# HypA and a Nanobody, One Mutation at a Time

The target is the hydrogenase maturation nickel metallochaperone HypA from the Parcubacteria group.

Target sequence: MHDIHVANKVYKLVLEYAQKTGLKIVKKVEIDLGSITEHGANISAENLEFNLKMLGRDFFPDDVQINISKVTGSDWKLVSISGD

Starting nanobody, numbered straight along the chain: QVQLVESGGGLVQAGGSLRLSCAASGFTISGLDVWWYRQAPGKEREWVAAILGDRDSTWYADSVKGRFTISRDNAKNTVYLQMNSLKPEDTAVYYCNVLERLTPNIIRFYWGQGTQVTVSA

Everything here, structures and outcomes alike, is computed; no assay has tested any of it.

## Trial 1: R108→M

Does R108→M reduce the binder's affinity for the target? Yes, the prediction is that it reduces it, so the parent sequence stays as it is. R108 sits in CDR3, where it only grazes V79 and S80 of the target. The model finds no reliable placement for M108, so its new contacts can't be read. A likely reason is the lost positive charge: methionine is greasy, and there is little here for it to pack against.

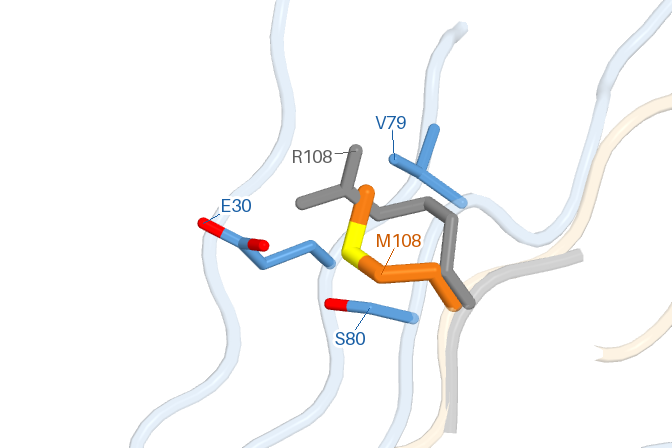
R108→M in close-up, with the old side chain in gray, the new one in orange and target residues E30, V79 and S80 in blue. Only one of the repeated predictions is pictured each time, with dashes for its possible hydrogen bonds; only those that persist from model to model count as bonds in the text.

## Trial 2: I107→Y

How does I107→Y alter the interaction between binder and target? The interaction is heavily diminished, by prediction, and the mutation is dropped. In the parent sequence, I107 of CDR3 packs against the target's T21 and I81, and its backbone hydrogen-bonds with the backbone of I81. With Y107 the model gives no pose worth trusting. Tyrosine is much bulkier than isoleucine and carries a polar hydroxyl, so it probably suits this small greasy contact poorly.

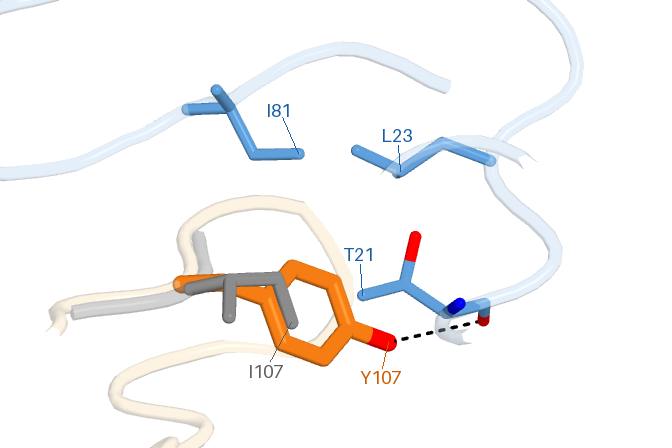
I107→Y in close-up, with target residues T21, L23 and I81.

## Trial 3: I107→F with F109→K

Are I107→F and F109→K, made together, harmful or helpful to the complex with the target? Harmful, and by a large predicted margin; neither is kept. Both residues are in CDR3. I107 makes the contacts just described, while F109 packs across the target's Y17, L78, V79, S80 and I81 and pairs backbone to backbone with V79. No dependable pose comes back for the double mutant. Putting a charged lysine where an aromatic ring meets greasy side chains is a plausible cause, but the trial can't separate the two changes.

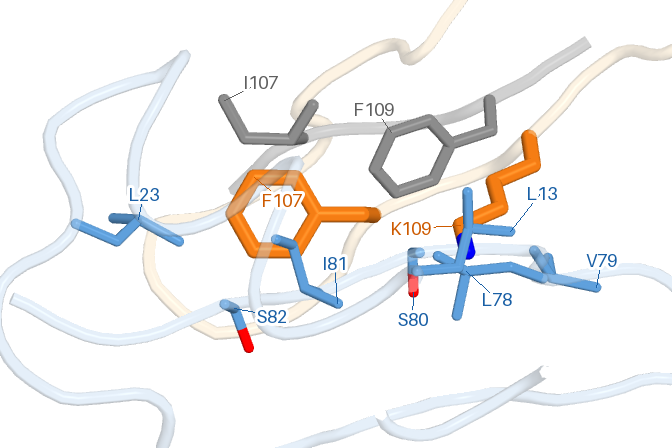
I107→F and F109→K, the variant laid onto the earlier design's pose, with target residues L13, L23, L78, V79, S80, I81 and S82.

## Trial 4: P104→L

What is the impact of P104→L on the binding strength of this binder? Predicted binding strength decreases, and proline stays. P104 lies in CDR3 and makes only a glancing contact with L23 of the target. L104 has no trustworthy placement in the model. So what goes wrong? The contacts don't say: there is little to lose at this position, and nothing readable replaces it.

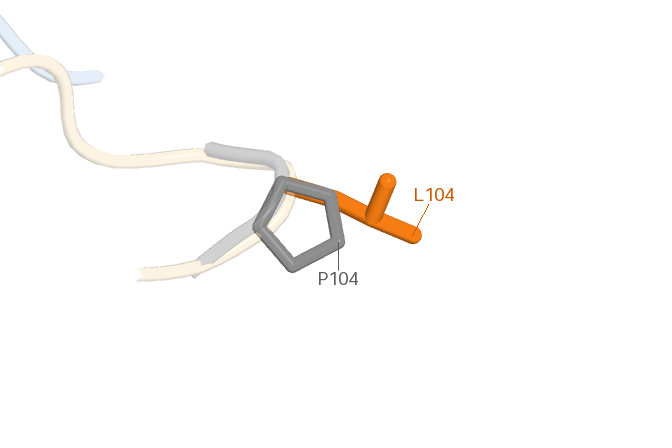
P104→L in close-up; no target residue is close enough to be drawn.

## Trial 5: N97→V with I107→V

Is the pair N97→V and I107→V likely to make the binder stickier toward the target? No, it is predicted to be far less sticky, and the parent sequence carries on unchanged. N97, in CDR3, hydrogen-bonds to the target's Y17; I107 packs on T21 and I81. The model places neither valine with confidence. Valine's side chain can't hydrogen-bond, so the link to Y17 is probably lost, though I107→V may share the blame.

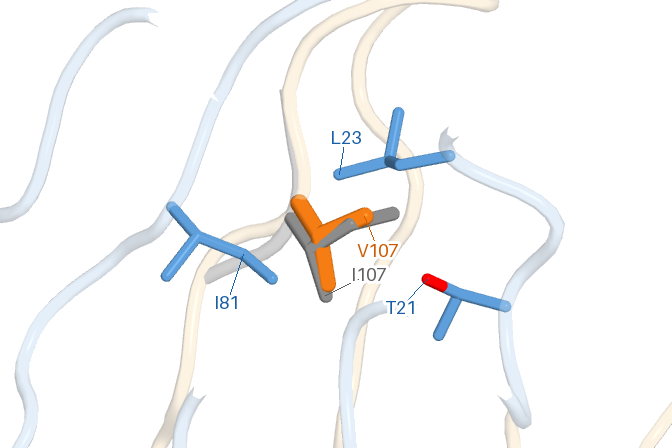
I107→V in close-up, with target residues T21, L23 and I81.

## Trial 6: F109→Y

Only one hydroxyl group is added here. Does F109→Y reduce the binder's affinity for the target? Yes, the predicted loss is large, and F109 remains. This CDR3 phenylalanine spreads over Y17, L78, V79, S80 and I81 of the target, and its backbone pairs with that of V79. For Y109 there is no reliable pose to inspect. The likely trouble is the hydroxyl, a polar group brought in among mostly greasy neighbors.

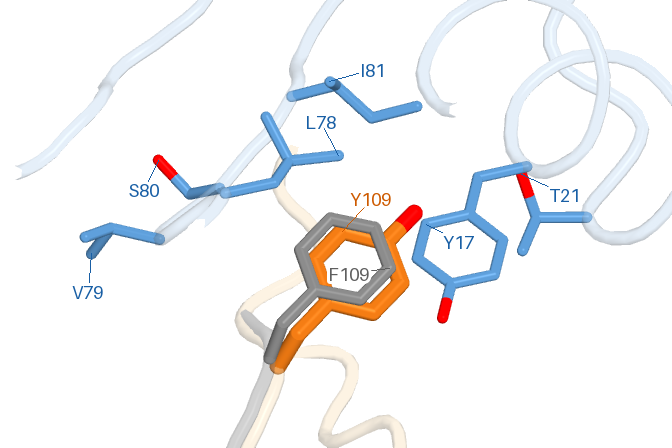
F109→Y in close-up, with target residues Y17, T21, L78, V79, S80 and I81.

## Trial 7: W35→F with I107→Q

How do W35→F and I107→Q together alter the interaction between binder and target? They diminish it severely, according to the prediction, and both are left behind. W35, in CDR1, lays its large ring system on the target's Y17 and K20. I107 packs on T21 and I81 from CDR3. Neither replacement is placed reliably. Phenylalanine offers a smaller aromatic surface and glutamine swaps a greasy side chain for a polar one; either could hurt, and nothing here tells them apart.

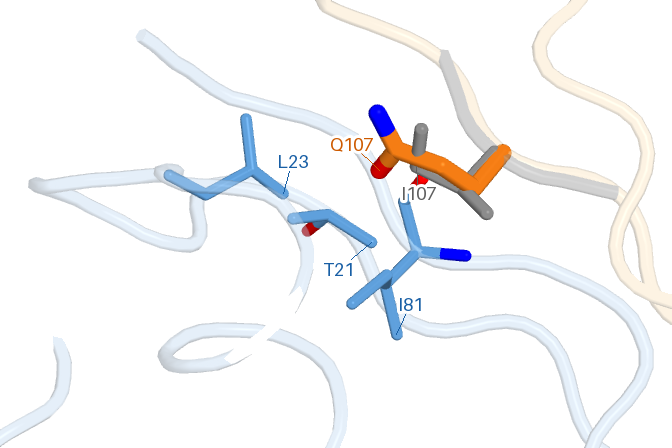
I107→Q in close-up, with target residues T21, L23 and I81.

## Trial 8: N105→G with I106→T

Are N105→G and I106→T, taken together, harmful or helpful to the complex with the target? Helpful, the model predicts, so both enter the parent sequence. N105 and I106 are neighbors in CDR3. N105 packs on the target's G83 and pairs with it backbone to backbone; G105 gives up the packing and keeps the pairing. I106 packs on S82, whereas T106 hydrogen-bonds to it. A polar threonine plausibly suits a polar serine better than isoleucine does, but the gain belongs to the pair.

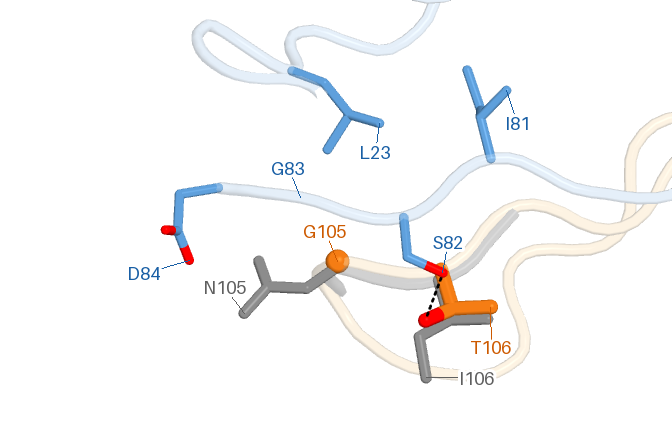
N105→G and I106→T in close-up, with target residues L23, I81, S82, G83 and D84.

## Trial 9: I107→V with R108→H

What is the impact of I107→V and R108→H on the binding strength of this binder? Predicted binding strength decreases, and the parent sequence keeps I107 and R108. This time the new contacts can be read. V107 still packs on the target's T21 and holds the backbone pairing with I81, but it no longer packs on I81. H108 gains a side-chain hydrogen bond to the backbone of V79, where R108 merely brushes V79 and S80. The shorter valine may cost more than the new bond returns, although the two effects aren't separated.

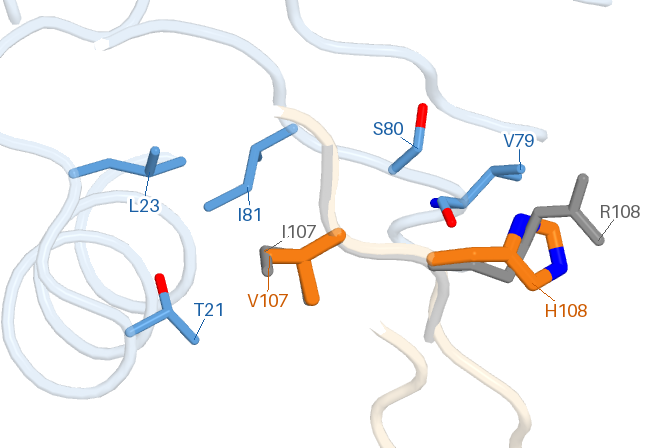
I107→V and R108→H in close-up, with target residues T21, L23, V79, S80 and I81.

## Trial 10: R108→F with F109→Y

Is the pair R108→F and F109→Y likely to make the binder stickier toward the target? No, much less sticky by prediction, so the parent sequence stands. R108 has only its slight touch on V79 and S80 to lose. F109 has far more: packing on the target's Y17, L78, S80 and I81, plus the backbone pairing with V79. Neither new side chain gets a confident position. F109→Y alone has already been predicted to be very costly, so it may well account for much of this.

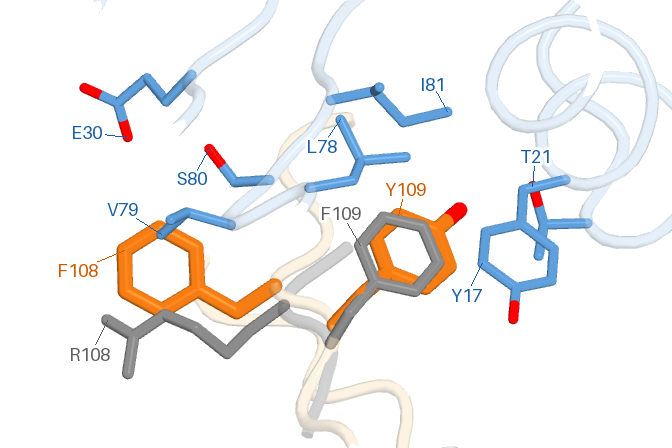
R108→F and F109→Y in close-up, with target residues Y17, T21, E30, L78, V79, S80 and I81.

## Trial 11: G105→L

Glycine has no side chain to offer, so leucine ought to add something. Does G105→L reduce the binder's affinity for the target? No, the prediction leaves it about where it was, and G105 is retained. L105 keeps the backbone pairing with the target's G83 and adds packing on G83 and D84. Why no gain? Perhaps because a greasy side chain finds no greasy partner in a glycine and a charged aspartate.

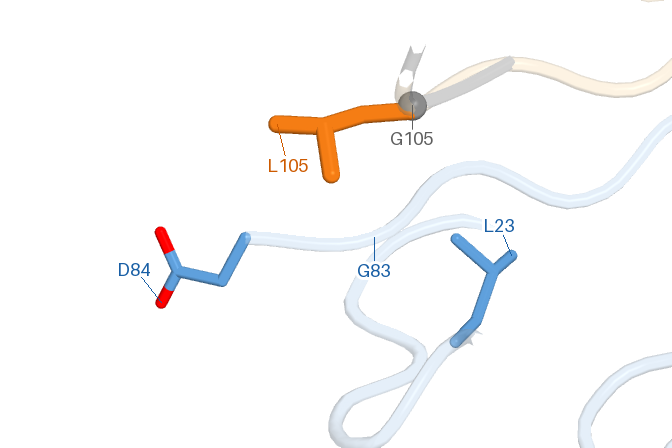
G105→L in close-up, with target residues L23, G83 and D84.

## Trial 12: L99→N with G105→V

How do L99→N and G105→V alter the interaction between binder and target? The interaction is diminished, in the model's estimate, and neither mutation is adopted. L99, in CDR3, packs on the target's Y17, and N99 still does. V105 keeps the backbone pairing with G83 and packs on G83 and D84, while T106 picks up packing on S82. On paper, then, contacts are gained. One possible reason for the loss is that polar asparagine makes a poorer partner for the ring of Y17 than leucine, but V105 can't be cleared.

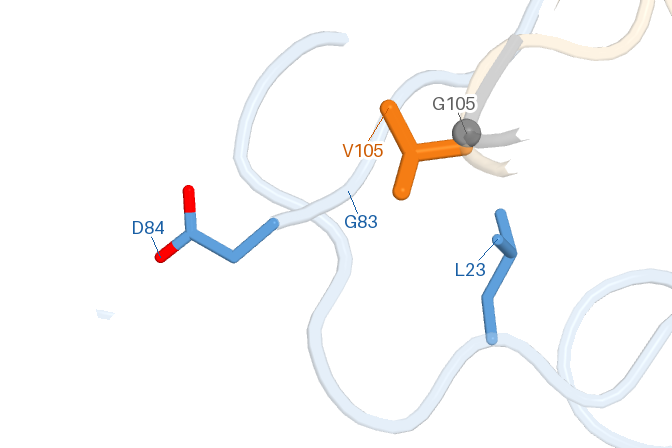
G105→V in close-up, with target residues L23, G83 and D84.

## Trial 13: P104→R

Proline 104 comes up again, now with a charged replacement. Is P104→R harmful or helpful to the complex with the target? Helpful, by prediction, and R104 joins the parent sequence. The contacts hardly announce it: P104 grazes the target's L23, and R104 grazes G83 instead. Since the position has so little to pack against, a charged side chain that is at ease in water may simply suit it, but the contacts alone don't explain the gain.

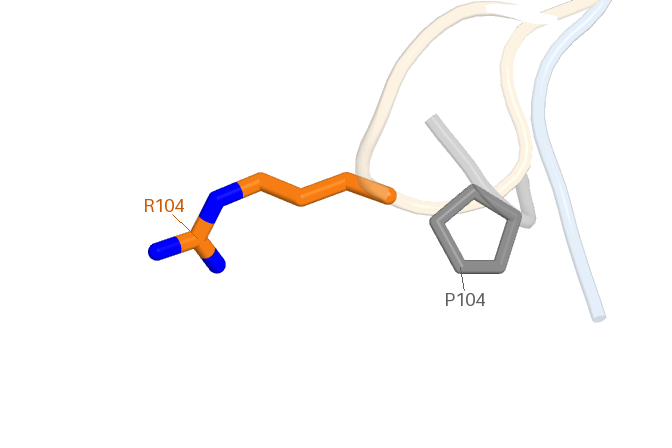
P104→R, the old binder laid onto the new pose; no target residue is close enough to be drawn.

## Trial 14: I107→V

Here is I107→V by itself. What is its impact on the binding strength of this binder? Predicted binding strength decreases, and isoleucine stays. I107 now packs on the target's T21 and L23; V107 keeps T21 and the backbone pairing with I81 but loses L23. Elsewhere, the binder's Y37 gains a hydrogen bond to K20, which evidently doesn't compensate. Valine is one carbon shorter, and that missing reach is the likely cost.

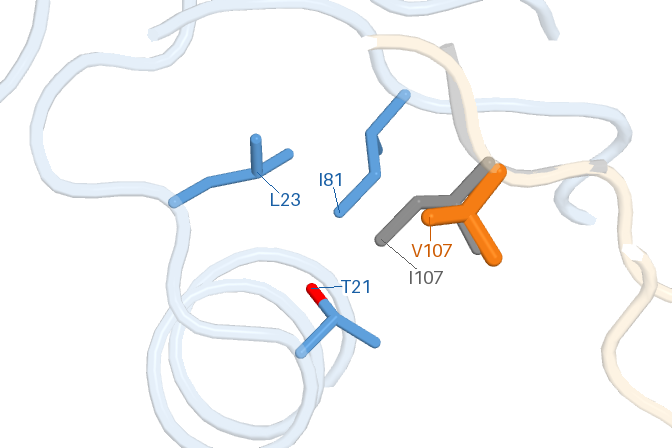
I107→V in close-up, with target residues T21, L23 and I81.

## Trial 15: G105→T

Is G105→T likely to make the binder stickier toward the target? No, it is expected to be less sticky, and G105 remains. T105 holds the backbone pairing with the target's G83 and adds packing on G83 and D84, and T106 now packs on S82. Meanwhile the binder's Y37, a framework residue, loses its hydrogen bond to E16 and its packing on Y17. Those losses may outweigh the local gains, though why a change at 105 should disturb Y37 isn't clear.

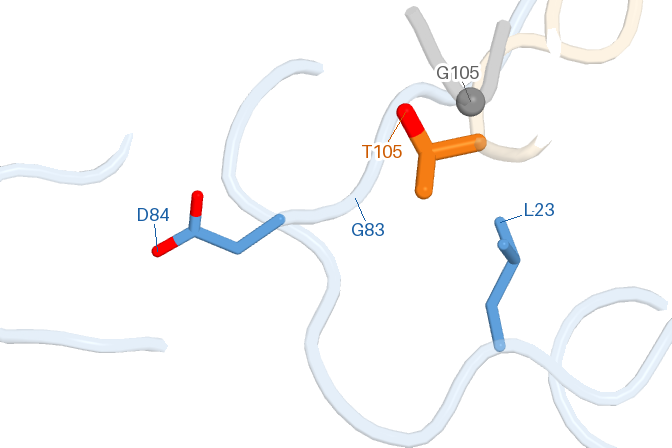
G105→T in close-up, with target residues L23, G83 and D84.

## Trial 16: D33→E

Does D33→E reduce the binder's affinity for the target? No, the prediction is that it raises it, and E33 is carried forward. D33 sits in CDR1 and has no steady contact with the target; neither does E33. The one recorded change is a loss, the hydrogen bond from the binder's Y37 to the target's Y17. The charge is the same and the side chain slightly longer, but nothing in the contacts explains the improvement.

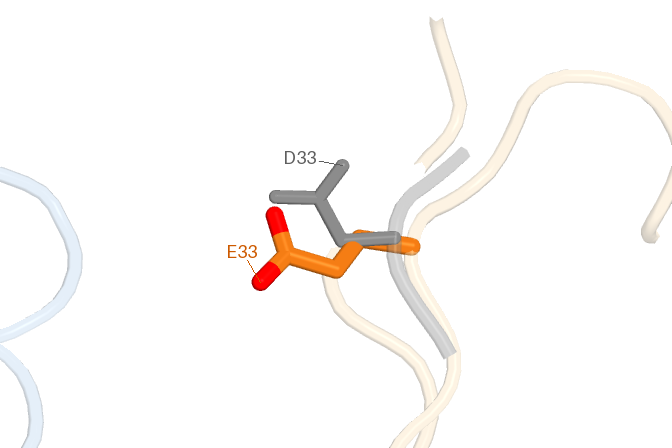
D33→E in close-up; no target residue is close enough to be drawn.

## Trial 17: L99→E with F109→Y

How do L99→E and F109→Y alter the interaction between binder and target? They diminish it greatly, the model predicts, and the parent sequence is kept. E99 trades packing on the target's Y17 for a salt bridge with K20. Y109 keeps every listed contact of F109. Yet W35 loses its packing on Y17, R45 its hydrogen bond to Y17, and R101 its packing on T21. One new salt bridge probably can't repay all that, and the polar hydroxyl at 109 may add to the cost.

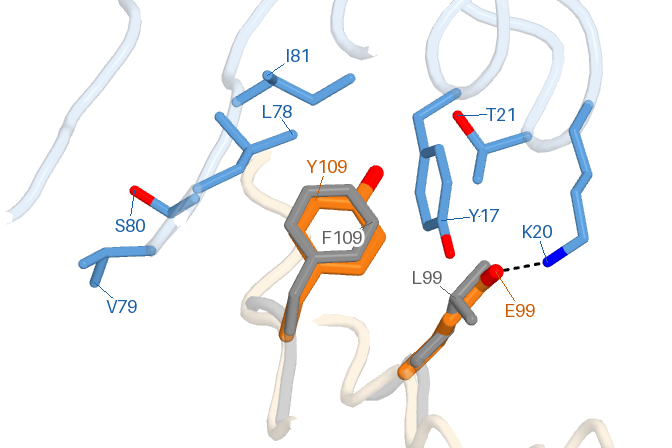
L99→E and F109→Y in close-up, with target residues Y17, K20, T21, L78, V79, S80 and I81.

## Trial 18: N97→L

Is N97→L harmful or helpful to the complex with the target? Harmful, with a large predicted drop, so N97 stays. N97 both hydrogen-bonds to the target's Y17 and packs on it; L97 only packs. The binder's Y37 gains a hydrogen bond to Y17, but L99 loses its packing there. Leucine can't replace asparagine's side-chain hydrogen bond, and that is the likeliest source of the damage.

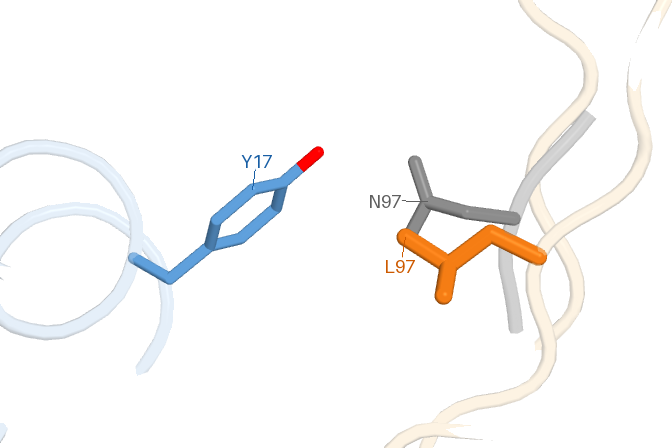
N97→L in close-up, with target residue Y17.

## Trial 19: R101→L with R108→K

What is the impact of R101→L and R108→K on the binding strength of this binder? Predicted binding strength decreases, and both arginines remain. R101, in CDR3, packs on the target's T21 and hydrogen-bonds through its side chain to the T21 backbone; L101 has no steady contact at all. K108 grazes V79 and S80 just as R108 does. W35 and R45 also lose contacts with Y17. Leucine's inability to hydrogen-bond is the simplest explanation, with R108→K not ruled out.

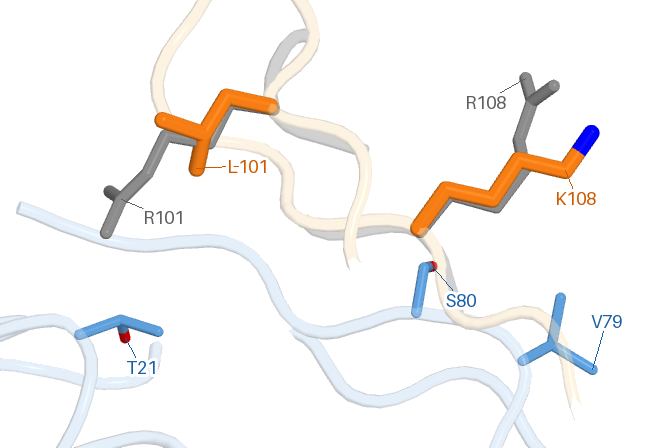
R101→L and R108→K in close-up, with target residues T21, V79 and S80.

## The sequence that remains

The best design is the parent sequence as it stands after D33→E. It carries D33→E, P104→R, N105→G and I106→T, and is predicted to bind far better than the starting nanobody.

Final nanobody: QVQLVESGGGLVQAGGSLRLSCAASGFTISGLEVWWYRQAPGKEREWVAAILGDRDSTWYADSVKGRFTISRDNAKNTVYLQMNSLKPEDTAVYYCNVLERLTRGTIRFYWGQGTQVTVSA

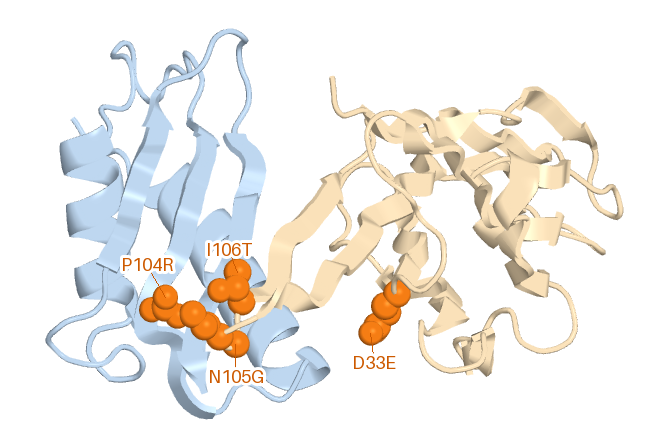
The whole final complex, with the target in pale blue, the binder in pale orange and the side chains that differ from the start as orange spheres.

## What does this target want from a binder?

Most of all, the predictions favor a CDR3 that runs along the target's strand from L78 to G83, with backbone pairing at V79, I81 and G83, and side chains chosen to fit beside it.

At 109 they favor phenylalanine. Tyrosine alone is predicted to be very costly, and every combination that changes this residue does badly too. At 107 they favor isoleucine: valine is a plain step down, tyrosine a large one, and phenylalanine and glutamine appear only in pairs that fail.

Around the target's Y17, position 97 wants a side chain that can hydrogen-bond, as asparagine does; leucine is heavily penalized, and valine fails in a pair. W35 and L99 supply packing on Y17, but their replacements were tried only alongside other mutations, so keeping them is sensible rather than proven. The same caution covers R101 and its hydrogen bond to the T21 backbone.

At the far end of the loop, glycine at 105 and threonine at 106 are favored as a pair. Extra bulk at 105 adds contacts without adding predicted affinity: leucine is neutral and threonine is worse. At 104, arginine is favored over proline and leucine is not, while at 108 no replacement for arginine helps. Glutamate at 33 is favored for reasons the contacts don't show.

What should a designer avoid? Polar or charged groups in place of F109, a shorter or bulkier side chain at 107, and the loss of N97's hydrogen bond. It is also unwise to judge a mutation by its contact list alone, because several here gain contacts and are still predicted to bind less well.